Researcher: The surface this antibody Fv covers is a patch of strands and loops on a polymer-forming cytoskeletal protein from a Planctomycetota bacterium.

The target is: MSRFLALLALGVAGTMVSAGDLRIDGRLELKVDDNGEVRKNGRLVAKFDKNGEIRVSGRLVGKIESDGDIRESGRLVAKVSNNGEVRRNGSLLGRIETDGDVRKDGKLIGKGAGIDRRHLAVLMFTDLVPWR

The starting binder is: VH: EVQLQESGPSLVKPSQTLSLTCSVTGDSITTLSWSWIRKFPGNKLEYMGYISSEDSTSYHPSLKSRISITRDTSKNQHYLQLSSVTTEDTATYYCANRSSDYWGEGTLVTVSA VL: DIVLTQSPATLSVTPGDSVSLSCRASQSVGGFLHWYQQKSHESPRLLIKYASESESGIPSRFSGSGSGTDFTLSINSVETEDFGMYFCQQLRGLPATFGGGTKLEIK

Predicted complex (target, then binder):
């Protein structure tokens, strides 16, 4: 299977395309597709809308701002910085590298190549999407 | 098909800087992360570091004071520089993509007075 | 650094034998472990990713198992093309590290 589709999707005019497999502790747990749908074992568990809204079973549960703020009903629950650090109230929760490696305390805890860092932060470092 | 080829000197004197080039064909280096790995005499492999598609780098801690990985997207090449070499840096040097499914052929570099 | 200890260091076999190669980590790496083959005068080739997933194009006689600290590469009915070095690599800790290798050689 070719990675050409993921490369083309990254080039769409100003829209961040997010698609890939999320592995946690080396096991495939979630799939994120290019329309923002998140699936576990084929079941839809969340949707990341293009406007930054996060939906679970059709309900708005949170929003990702363009500056990397992740909010629940207006309350900041995490922030993803441009250097890949994810923080809550100044405390470092973890780091997401450009290739989708997710680390906590220096240890690799997840790999999500092709998935937007902000989507990875929601899935790995917040409780907004109850997929576990 | 992505192909990688290392080039550079095969003999370097102690205290000099080792400089190697990885030339990539069949894809642009702007889309992937690129690594250098070396194999010492006795078959020990060491992951030296990588450069990302956004020019961020990650280096093996024991090398961080001596190593530089850079790239030139116009030439579709990435580079390894290792300063202040000693005979302990004698190894076969490979370039690879970070997921390690494409490897160069490797080039033996001997550090000797 | 996470140390990976491979055993045996050398395994002498006849084609058709089935073998298992061991990789043990000094601390848990979860399932973040890869297996590579390197034949004489060739570059390493990725065989198994994430402990048990075969890379595309790898013969089905190769399989991987394990998690945490104990991992096994199995070769069912070794073929003459399989002789060479086998390395494990962990991806959980920084730096990523390799095992010392197992040499698979003809008896």
């Amino acid at each position: 299977m070719s990675r050409f589709l993921a490369l083309l999707a990254l080039g769409v005019a100003g829209t961040m395309v997010s698609a890939g497999d999320l592995r946690i502790d080396g096991r495939l747990e979630l799939k994120v597709d290019d329309n923002g749908e998140v699936r576990k074992n084929g079941r839809l568990v969340a949707k990341f809308d293009k406007n930054g809204e996060i939906r679970v079973s059709g309900r708005l549960v949170g929003k990702i701002e363009s500056d990397g703020d992740i909010r629940e009903s207006g309350r900041l629950v995490a922030k993803v910085s441009n250097n890949g650090e994810v923080r809550r109230n100044g405390s470092l929760l973890g780091r997401i590298e450009t290739d989708g490696d997710v680390r906590k305390d220096g240890k690799l805890i997840g790999k999500g190549a092709g998935i937007d860092r902000r989507h990875l932060a929601v899935l790995m470092f917040t409780d907004l999407v109850p997929w576990r | 098909e992505v192909q990688l080829q290392e080039s550079g000197p095969s003999l370097v004197k102690p205290s000099q800087t080792l400089s190697l080039t990885c030339s990539v064909t069949g894809d642009s280096i702007t889309t992937l992360s690129w690594s250098w790995i070396r194999k010492f005499p006795g078959n020990k492999l060491e992951y030296m570091g990588y450069i990302s598609s956004e020019d961020s780098t990650s280096y093996h801690p024991s090398l961080k004071s001596r190593i530089s990985i850079t790239r030139d997207t116009s030439k579709n090449q990435h580079y390894l520089q290792l300063s202040s070499v000693t005979t302990e840096d004698t190894a076969t040097y490979y370039c690879a993509n970070r997921s390690s499914d494409y490897w160069g052929e490797g080039t033996l570099v001997t550090v000797s007075a | 650094d996470i140390v990976l200890t491979q055993s045996p260091a050398t395994l002498s076999v006849t084609p058709g034998d089935s073998v298992s190669l061991s990789c043990r980590a000094s601390q848990s790496v979860g399932g973040f472990l890869h297996w590579y083959q390197q034949k004489s005068h060739e570059s390493p080739r990725l065989l198994i990713k994430y402990a048990s997933e075969s890379e595309s194009g790898i013969p089905s006689r190769f399989s991987g198992s394990g998690s945490g600290t104990d991992f096994t590469l199995s070769i069912n009915s070794v073929e003459t093309e399989d002789f060479g070095m086998y390395f494990c690599q962990q991806l959980r800790g920084l730096p990523a590290t390799f095992g010392g290798g197992t040499k698979l050689e003809i008896k």

Modeller: Every structure and outcome here is a prediction, with no binding measurements behind it. Numbering is sequential along each chain; HC and LC mark the binder's heavy and light chains. The HC faces the target's acidic Glu97, Asp99 and Asp101. The LC covers target Arg23 to Gly26, Arg103, and the strand from Lys107 to Lys111.

Researcher: The first step puts tryptophan in place of HC Tyr50, asparagine in place of HC Glu54 and leucine in place of LC Phe32. The tyrosine hydrogen-bonds to target Glu97, the glutamate rests against Thr98, and the phenylalanine lies across Asp25, Gly26 and Leu108 to Lys111. Does this compromise recognition?

Modeller: Yes, predicted recognition is badly compromised, and no reliable complex emerges. Leucine may cover too little of the surface under the ring, but the substitutions come together, so none can be singled out. The starting design remains the running best.

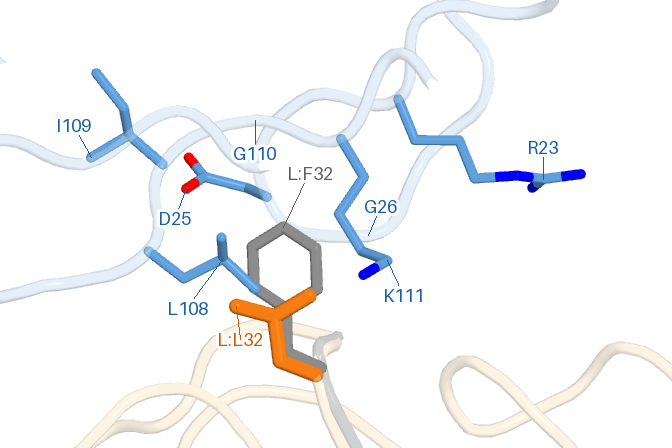
Leucine in place of LC Phe32 near target Asp25, Gly26 and Leu108 to Lys111, with the old side chain gray, the new one orange and target residues blue. Here and below, any dashes link polar atoms that lie close in one sampled model; a bond that most other predictions lack is treated as absent in the text.

Researcher: HC Ser33, in CDR-H1, hydrogen-bonds to target Asp99. Imagine a version differing only by tyrosine in place of it. How would its affinity compare?

Modeller: Its predicted affinity is higher, and it becomes the running best. Tyr33 lies against target Glu97 and Asp99 and hydrogen-bonds to the backbone of Thr98. The ring probably covers more of this loop while still offering a hydroxyl, outweighing the loss of the serine's bond and of the one from HC Tyr50 to Glu97.

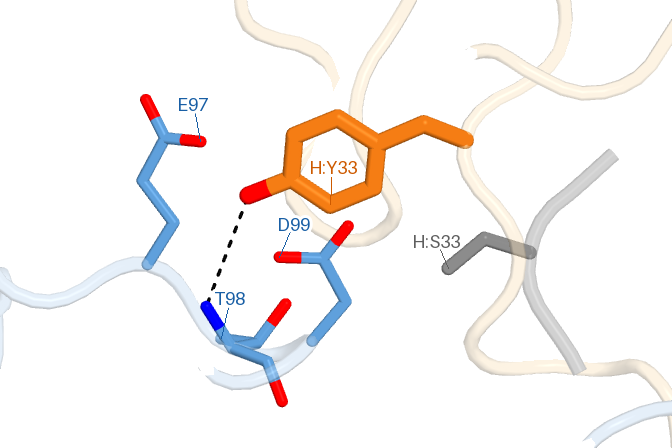
Tyrosine in place of HC Ser33, with target Glu97, Thr98 and Asp99.

Researcher: LC Gly31, in CDR-L1, shares a backbone-to-backbone hydrogen bond with target Asp25. True or false: leucine in place of Gly31 would favor binding.

Modeller: False; it is predicted to disfavor binding heavily, leaving no trustworthy pose. With the backbones so close, there may be no room for leucine, or the loop may need a conformation that glycine adopts more easily.

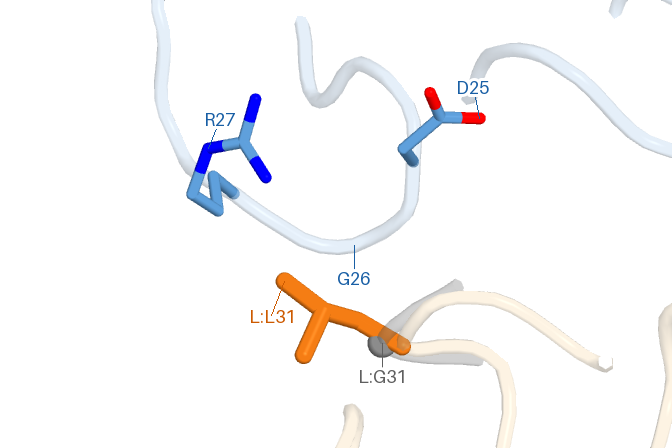
Leucine in place of LC Gly31, with target Asp25, Gly26 and Arg27.

Researcher: Before I put isoleucine in place of LC Phe32 on the order sheet, does it hurt binding? That is the CDR-L1 ring spanning target Asp25, Gly26 and Leu108 to Lys111.

Modeller: Yes, predicted binding suffers greatly, and the binder has no dependable placement. Isoleucine is hydrophobic too, so shape is the likely issue. Target Gly26 and Gly110 have no side chains, and a flat ring can lie close over them in a way a short, branched group cannot.

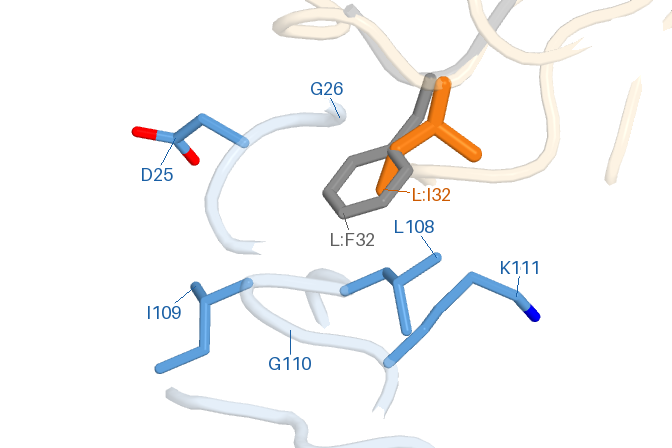
Isoleucine in place of LC Phe32, with target Asp25, Gly26 and Leu108 to Lys111.

Researcher: LC Tyr50, in CDR-L2, leans against target Arg23 and Lys111. Predict the consequence of asparagine in place of it.

Modeller: Probably much weaker engagement, with no convincing pose. Aromatic rings pair well with the long, positively charged side chains of arginine and lysine, and asparagine presumably lacks the reach and surface to do so.

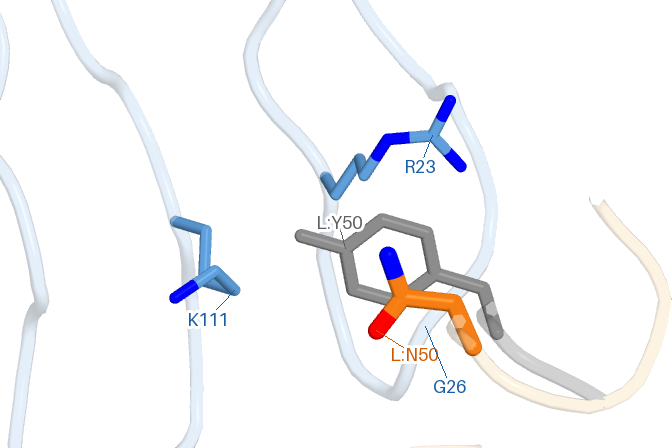
Asparagine in place of LC Tyr50, with target Arg23, Gly26 and Lys111.

Researcher: Take leucine in place of both HC Asp27 and HC Glu54, with isoleucine in place of LC Gly30. Asp27 has no consistent target contact, Glu54 rests on target Thr98, and Gly30 grazes Asp25. Does that strengthen or weaken the complex?

Modeller: It weakens the predicted complex severely, and the pose becomes uncertain. Isoleucine could crowd CDR-L1, or losing the acids could matter on a target rich in basic residues. This step cannot separate those possibilities.

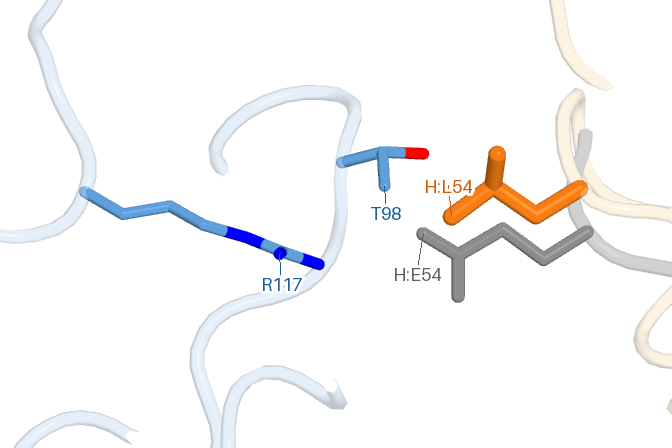
Leucine in place of HC Glu54, with target Thr98 and Arg117.

Researcher: HC Ser99, in CDR-H3, only brushes target Lys111. Does asparagine in place of it compromise recognition?

Modeller: No, predicted recognition improves. Asn99 hydrogen-bonds to Lys111, probably because its longer side chain brings an acceptor within reach of the lysine's amino group. It joins HC Tyr33 in the running best.

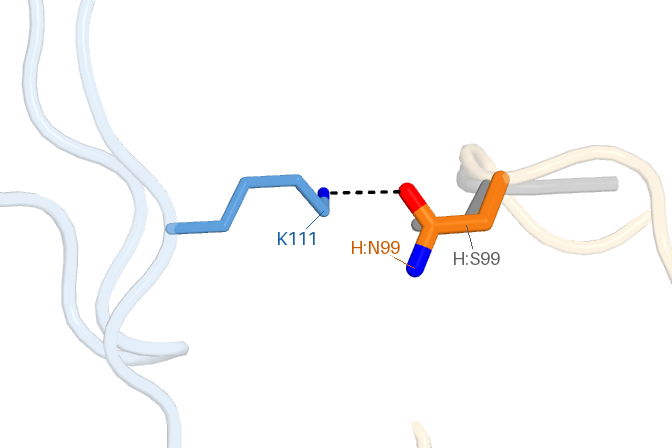
Asparagine in place of HC Ser99, with target Lys111.

Researcher: Imagine the running best with tryptophan in place of LC Tyr50, the ring against target Arg23 and Lys111. How would affinity compare?

Modeller: Predicted affinity is far lower, and the complex is not modelled reliably. Since both asparagine and tryptophan fare poorly, the position seems to depend on tyrosine's particular size and shape, or perhaps its hydroxyl.

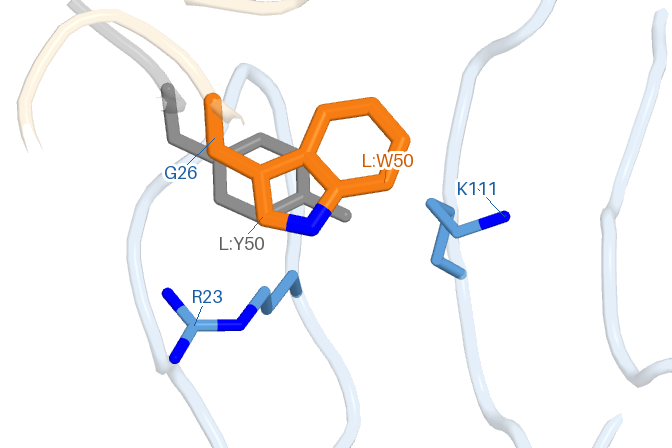
Tryptophan in place of LC Tyr50, with target Arg23, Gly26 and Lys111.

Researcher: True or false: tryptophan in place of LC Phe32, over target Asp25, Gly26 and Leu108 to Lys111, would favor binding.

Modeller: False; predicted binding is about the same, so the running best stands. Trp32 extends to target Arg23 and Ile24 and hydrogen-bonds to the Leu108 backbone, but leaves Ile109. Elsewhere, LC Tyr50 gains contact with target Gly26 and HC Arg98 settles against Asp101, while LC Gln27 loses a hydrogen bond to Lys107. These shifts may cancel. Either flat ring appears to suit the spot.

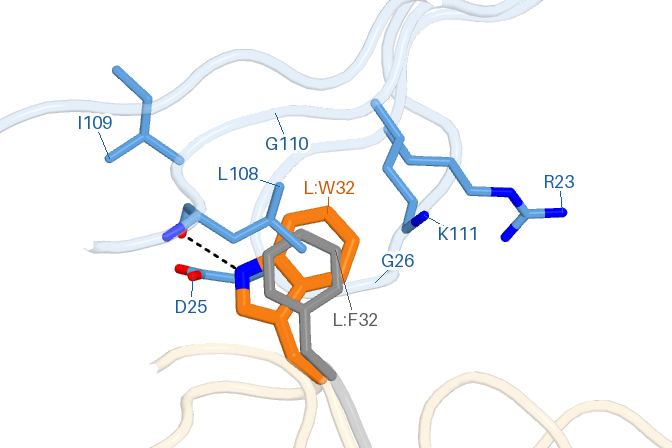
Tryptophan in place of LC Phe32, with target Arg23, Asp25, Gly26 and Leu108 to Lys111.

Researcher: Before I order lysine in place of LC Phe32, valine in place of LC Leu91 and phenylalanine in place of LC Leu94, do they hurt binding? Phe32 covers that same patch, Leu91 lightly touches target Arg103 and Leu108, and Leu94 sits against Arg103.

Modeller: Yes, predicted binding suffers badly, with no credible pose. Lysine removes the ring and brings positive charge near target Lys111, which makes it a suspect, though the CDR-L3 substitutions may contribute.

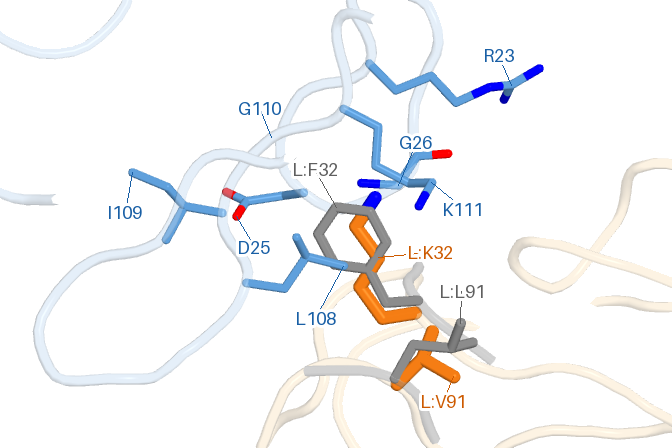
Lysine in place of LC Phe32 and valine in place of LC Leu91, with target Asp25, Gly26 and Leu108 to Lys111.

Researcher: Predict the consequence of leucine in place of LC Gly31, the backbone partner of target Asp25, now that the running best carries HC Asn99.

Modeller: Probably much weaker engagement again, without a settled pose. The added bond from the HC evidently cannot offset what leucine does to this close approach.

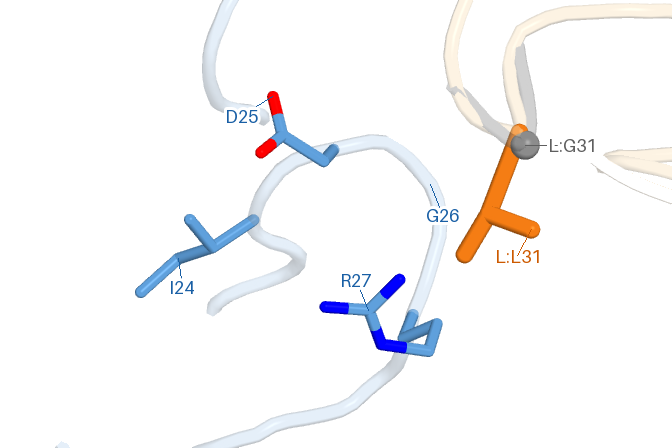
Leucine in place of LC Gly31, with target Ile24 to Arg27.

Researcher: Consider isoleucine in place of HC Leu32, glycine in place of HC Arg98 and aspartate in place of LC Gly31. Leu32 skims target Thr98 and Asp99. Arg98 forms salt bridges with Glu97, Asp99 and Asp101, near the like-charged Arg103, and Gly31 bonds to Asp25. Is the complex strengthened or weakened?

Modeller: It is greatly weakened in the prediction, and no pose is dependable. Glycine leaves the acidic cluster without its counter-charge, while aspartate puts an acid beside target Asp25. Either could be costly, but neither is isolated.

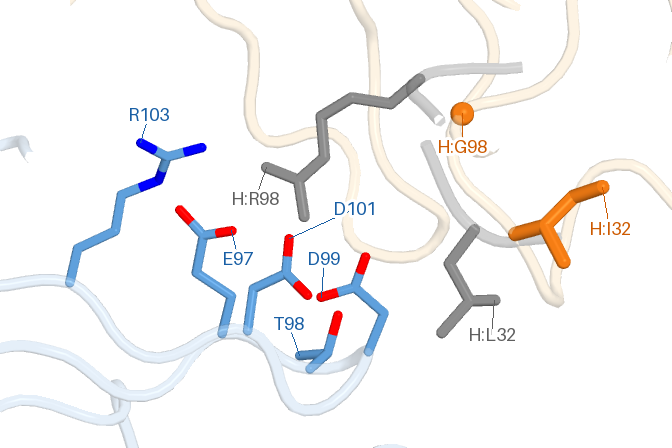
Glycine in place of HC Arg98 and isoleucine in place of HC Leu32, with target Glu97, Thr98, Asp99, Asp101 and Arg103.

Researcher: LC Arg92, in CDR-L3, forms a salt bridge with target Asp25, lies against Lys107, and hydrogen-bonds through its backbone to Arg103 and Leu108. Does tyrosine in place of it compromise recognition?

Modeller: Yes, predicted recognition is severely compromised. Tyr92 keeps the backbone bonds and lies against target Lys107 and Leu108, but the salt bridge is gone. LC Phe32 also loses Ile109 and Gly110, and LC Gln27 loses Lys107. A new salt bridge from HC Glu54 to target Arg117 apparently cannot compensate.

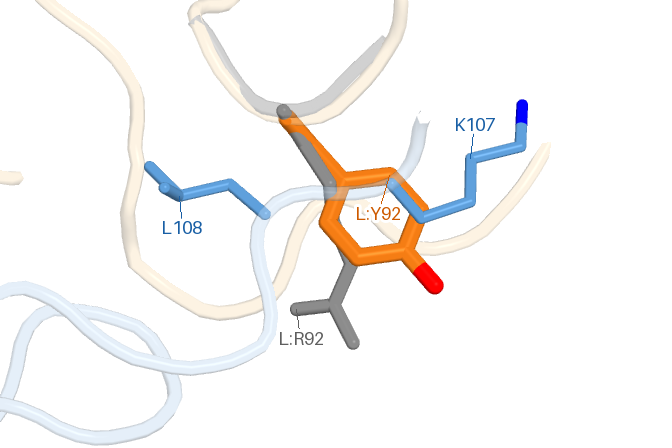
Tyrosine in place of LC Arg92, with target Lys107 and Leu108.

Researcher: Imagine lysine in place of HC Arg98, tryptophan in place of LC Phe32 and tyrosine in place of LC Arg92, all together. The old residues respectively hold the target's acidic cluster, cover the patch around Gly26 and Gly110, and pair with Asp25. How would affinity compare?

Modeller: Predicted affinity is higher, and this becomes the running best. Lys98 preserves the salt bridges. Tyr92 again lies on target Lys107 and Leu108, while Trp32 retains Gly110 and bonds to the Leu108 backbone. LC Tyr50 gains Gly26, and LC Gln27 loses Lys107. Perhaps tryptophan holds its place beside Tyr92 better than phenylalanine does. But alone, Trp32 is neutral and Tyr92 harmful, and Lys98 never appears alone, so the credit belongs to the combination.

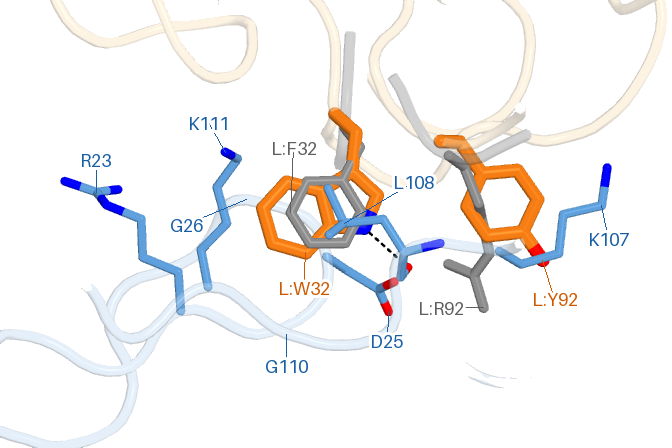
Tryptophan in place of LC Phe32 and tyrosine in place of LC Arg92, with target Arg23, Asp25, Gly26, Lys107, Leu108, Gly110 and Lys111.

Researcher: True or false: serine in place of HC Thr31, alanine in place of LC Gly30 and aspartate in place of LC Ser52 would favor binding. Gly30 grazes target Asp25; the others have no lasting target contact.

Modeller: False; predicted binding is essentially unchanged, and the running best stays. Ala30 rests on target Asp25, Asp52 forms a salt bridge with Arg27, and Ser31 remains uninvolved. LC Trp32 gains Ile109 while LC Tyr50 loses Gly26. The contacts do not explain the lack of gain, though exposed salt bridges often add little.

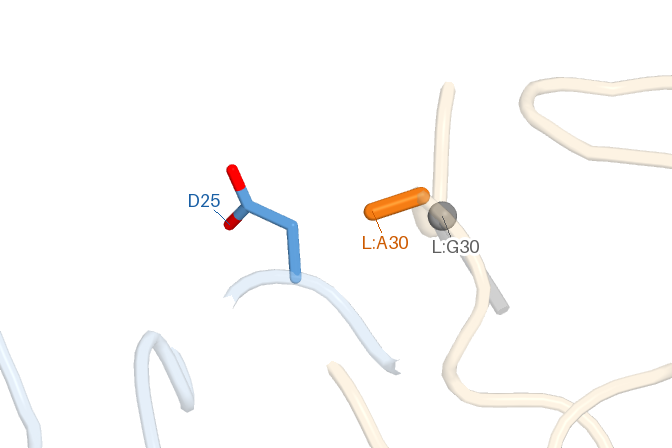
Alanine in place of LC Gly30, with target Asp25.

Researcher: Which design is best overall?

Modeller: The one carrying HC Tyr33, Lys98 and Asn99 with LC Trp32 and Tyr92. It is predicted to bind far better than the start, and its interface is modelled with confidence.

Its sequence is: VH: EVQLQESGPSLVKPSQTLSLTCSVTGDSITTLYWSWIRKFPGNKLEYMGYISSEDSTSYHPSLKSRISITRDTSKNQHYLQLSSVTTEDTATYYCANKNSDYWGEGTLVTVSA VL: DIVLTQSPATLSVTPGDSVSLSCRASQSVGGWLHWYQQKSHESPRLLIKYASESESGIPSRFSGSGSGTDFTLSINSVETEDFGMYFCQQLYGLPATFGGGTKLEIK

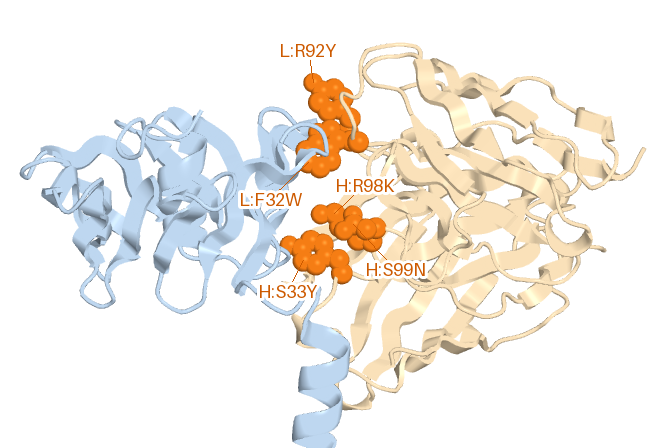
The whole final complex, with the target pale blue, the binder pale orange and side chains that differ from the start as orange spheres.

Researcher: What does this target want from a binder?

Modeller: The predictions favor a flat aromatic at LC 32 over target Gly26 and Gly110, tyrosine at LC 50 against Arg23 and Lys111, and glycine at LC 31 beside Asp25. LC 92 supplies backbone bonds to target Arg103 and Leu108, with tyrosine favored there only alongside LC Trp32 and HC Lys98.

On the HC, they favor tyrosine at 33 against the target's Thr98 loop and asparagine at 99 reaching Lys111. Every well-ranked design also keeps a positive side chain at HC 98, facing target Glu97, Asp99 and Asp101.

They argue against bulk at LC 31, non-aromatic residues at LC 32, asparagine or tryptophan at LC 50, and tyrosine in place of LC Arg92 on its own.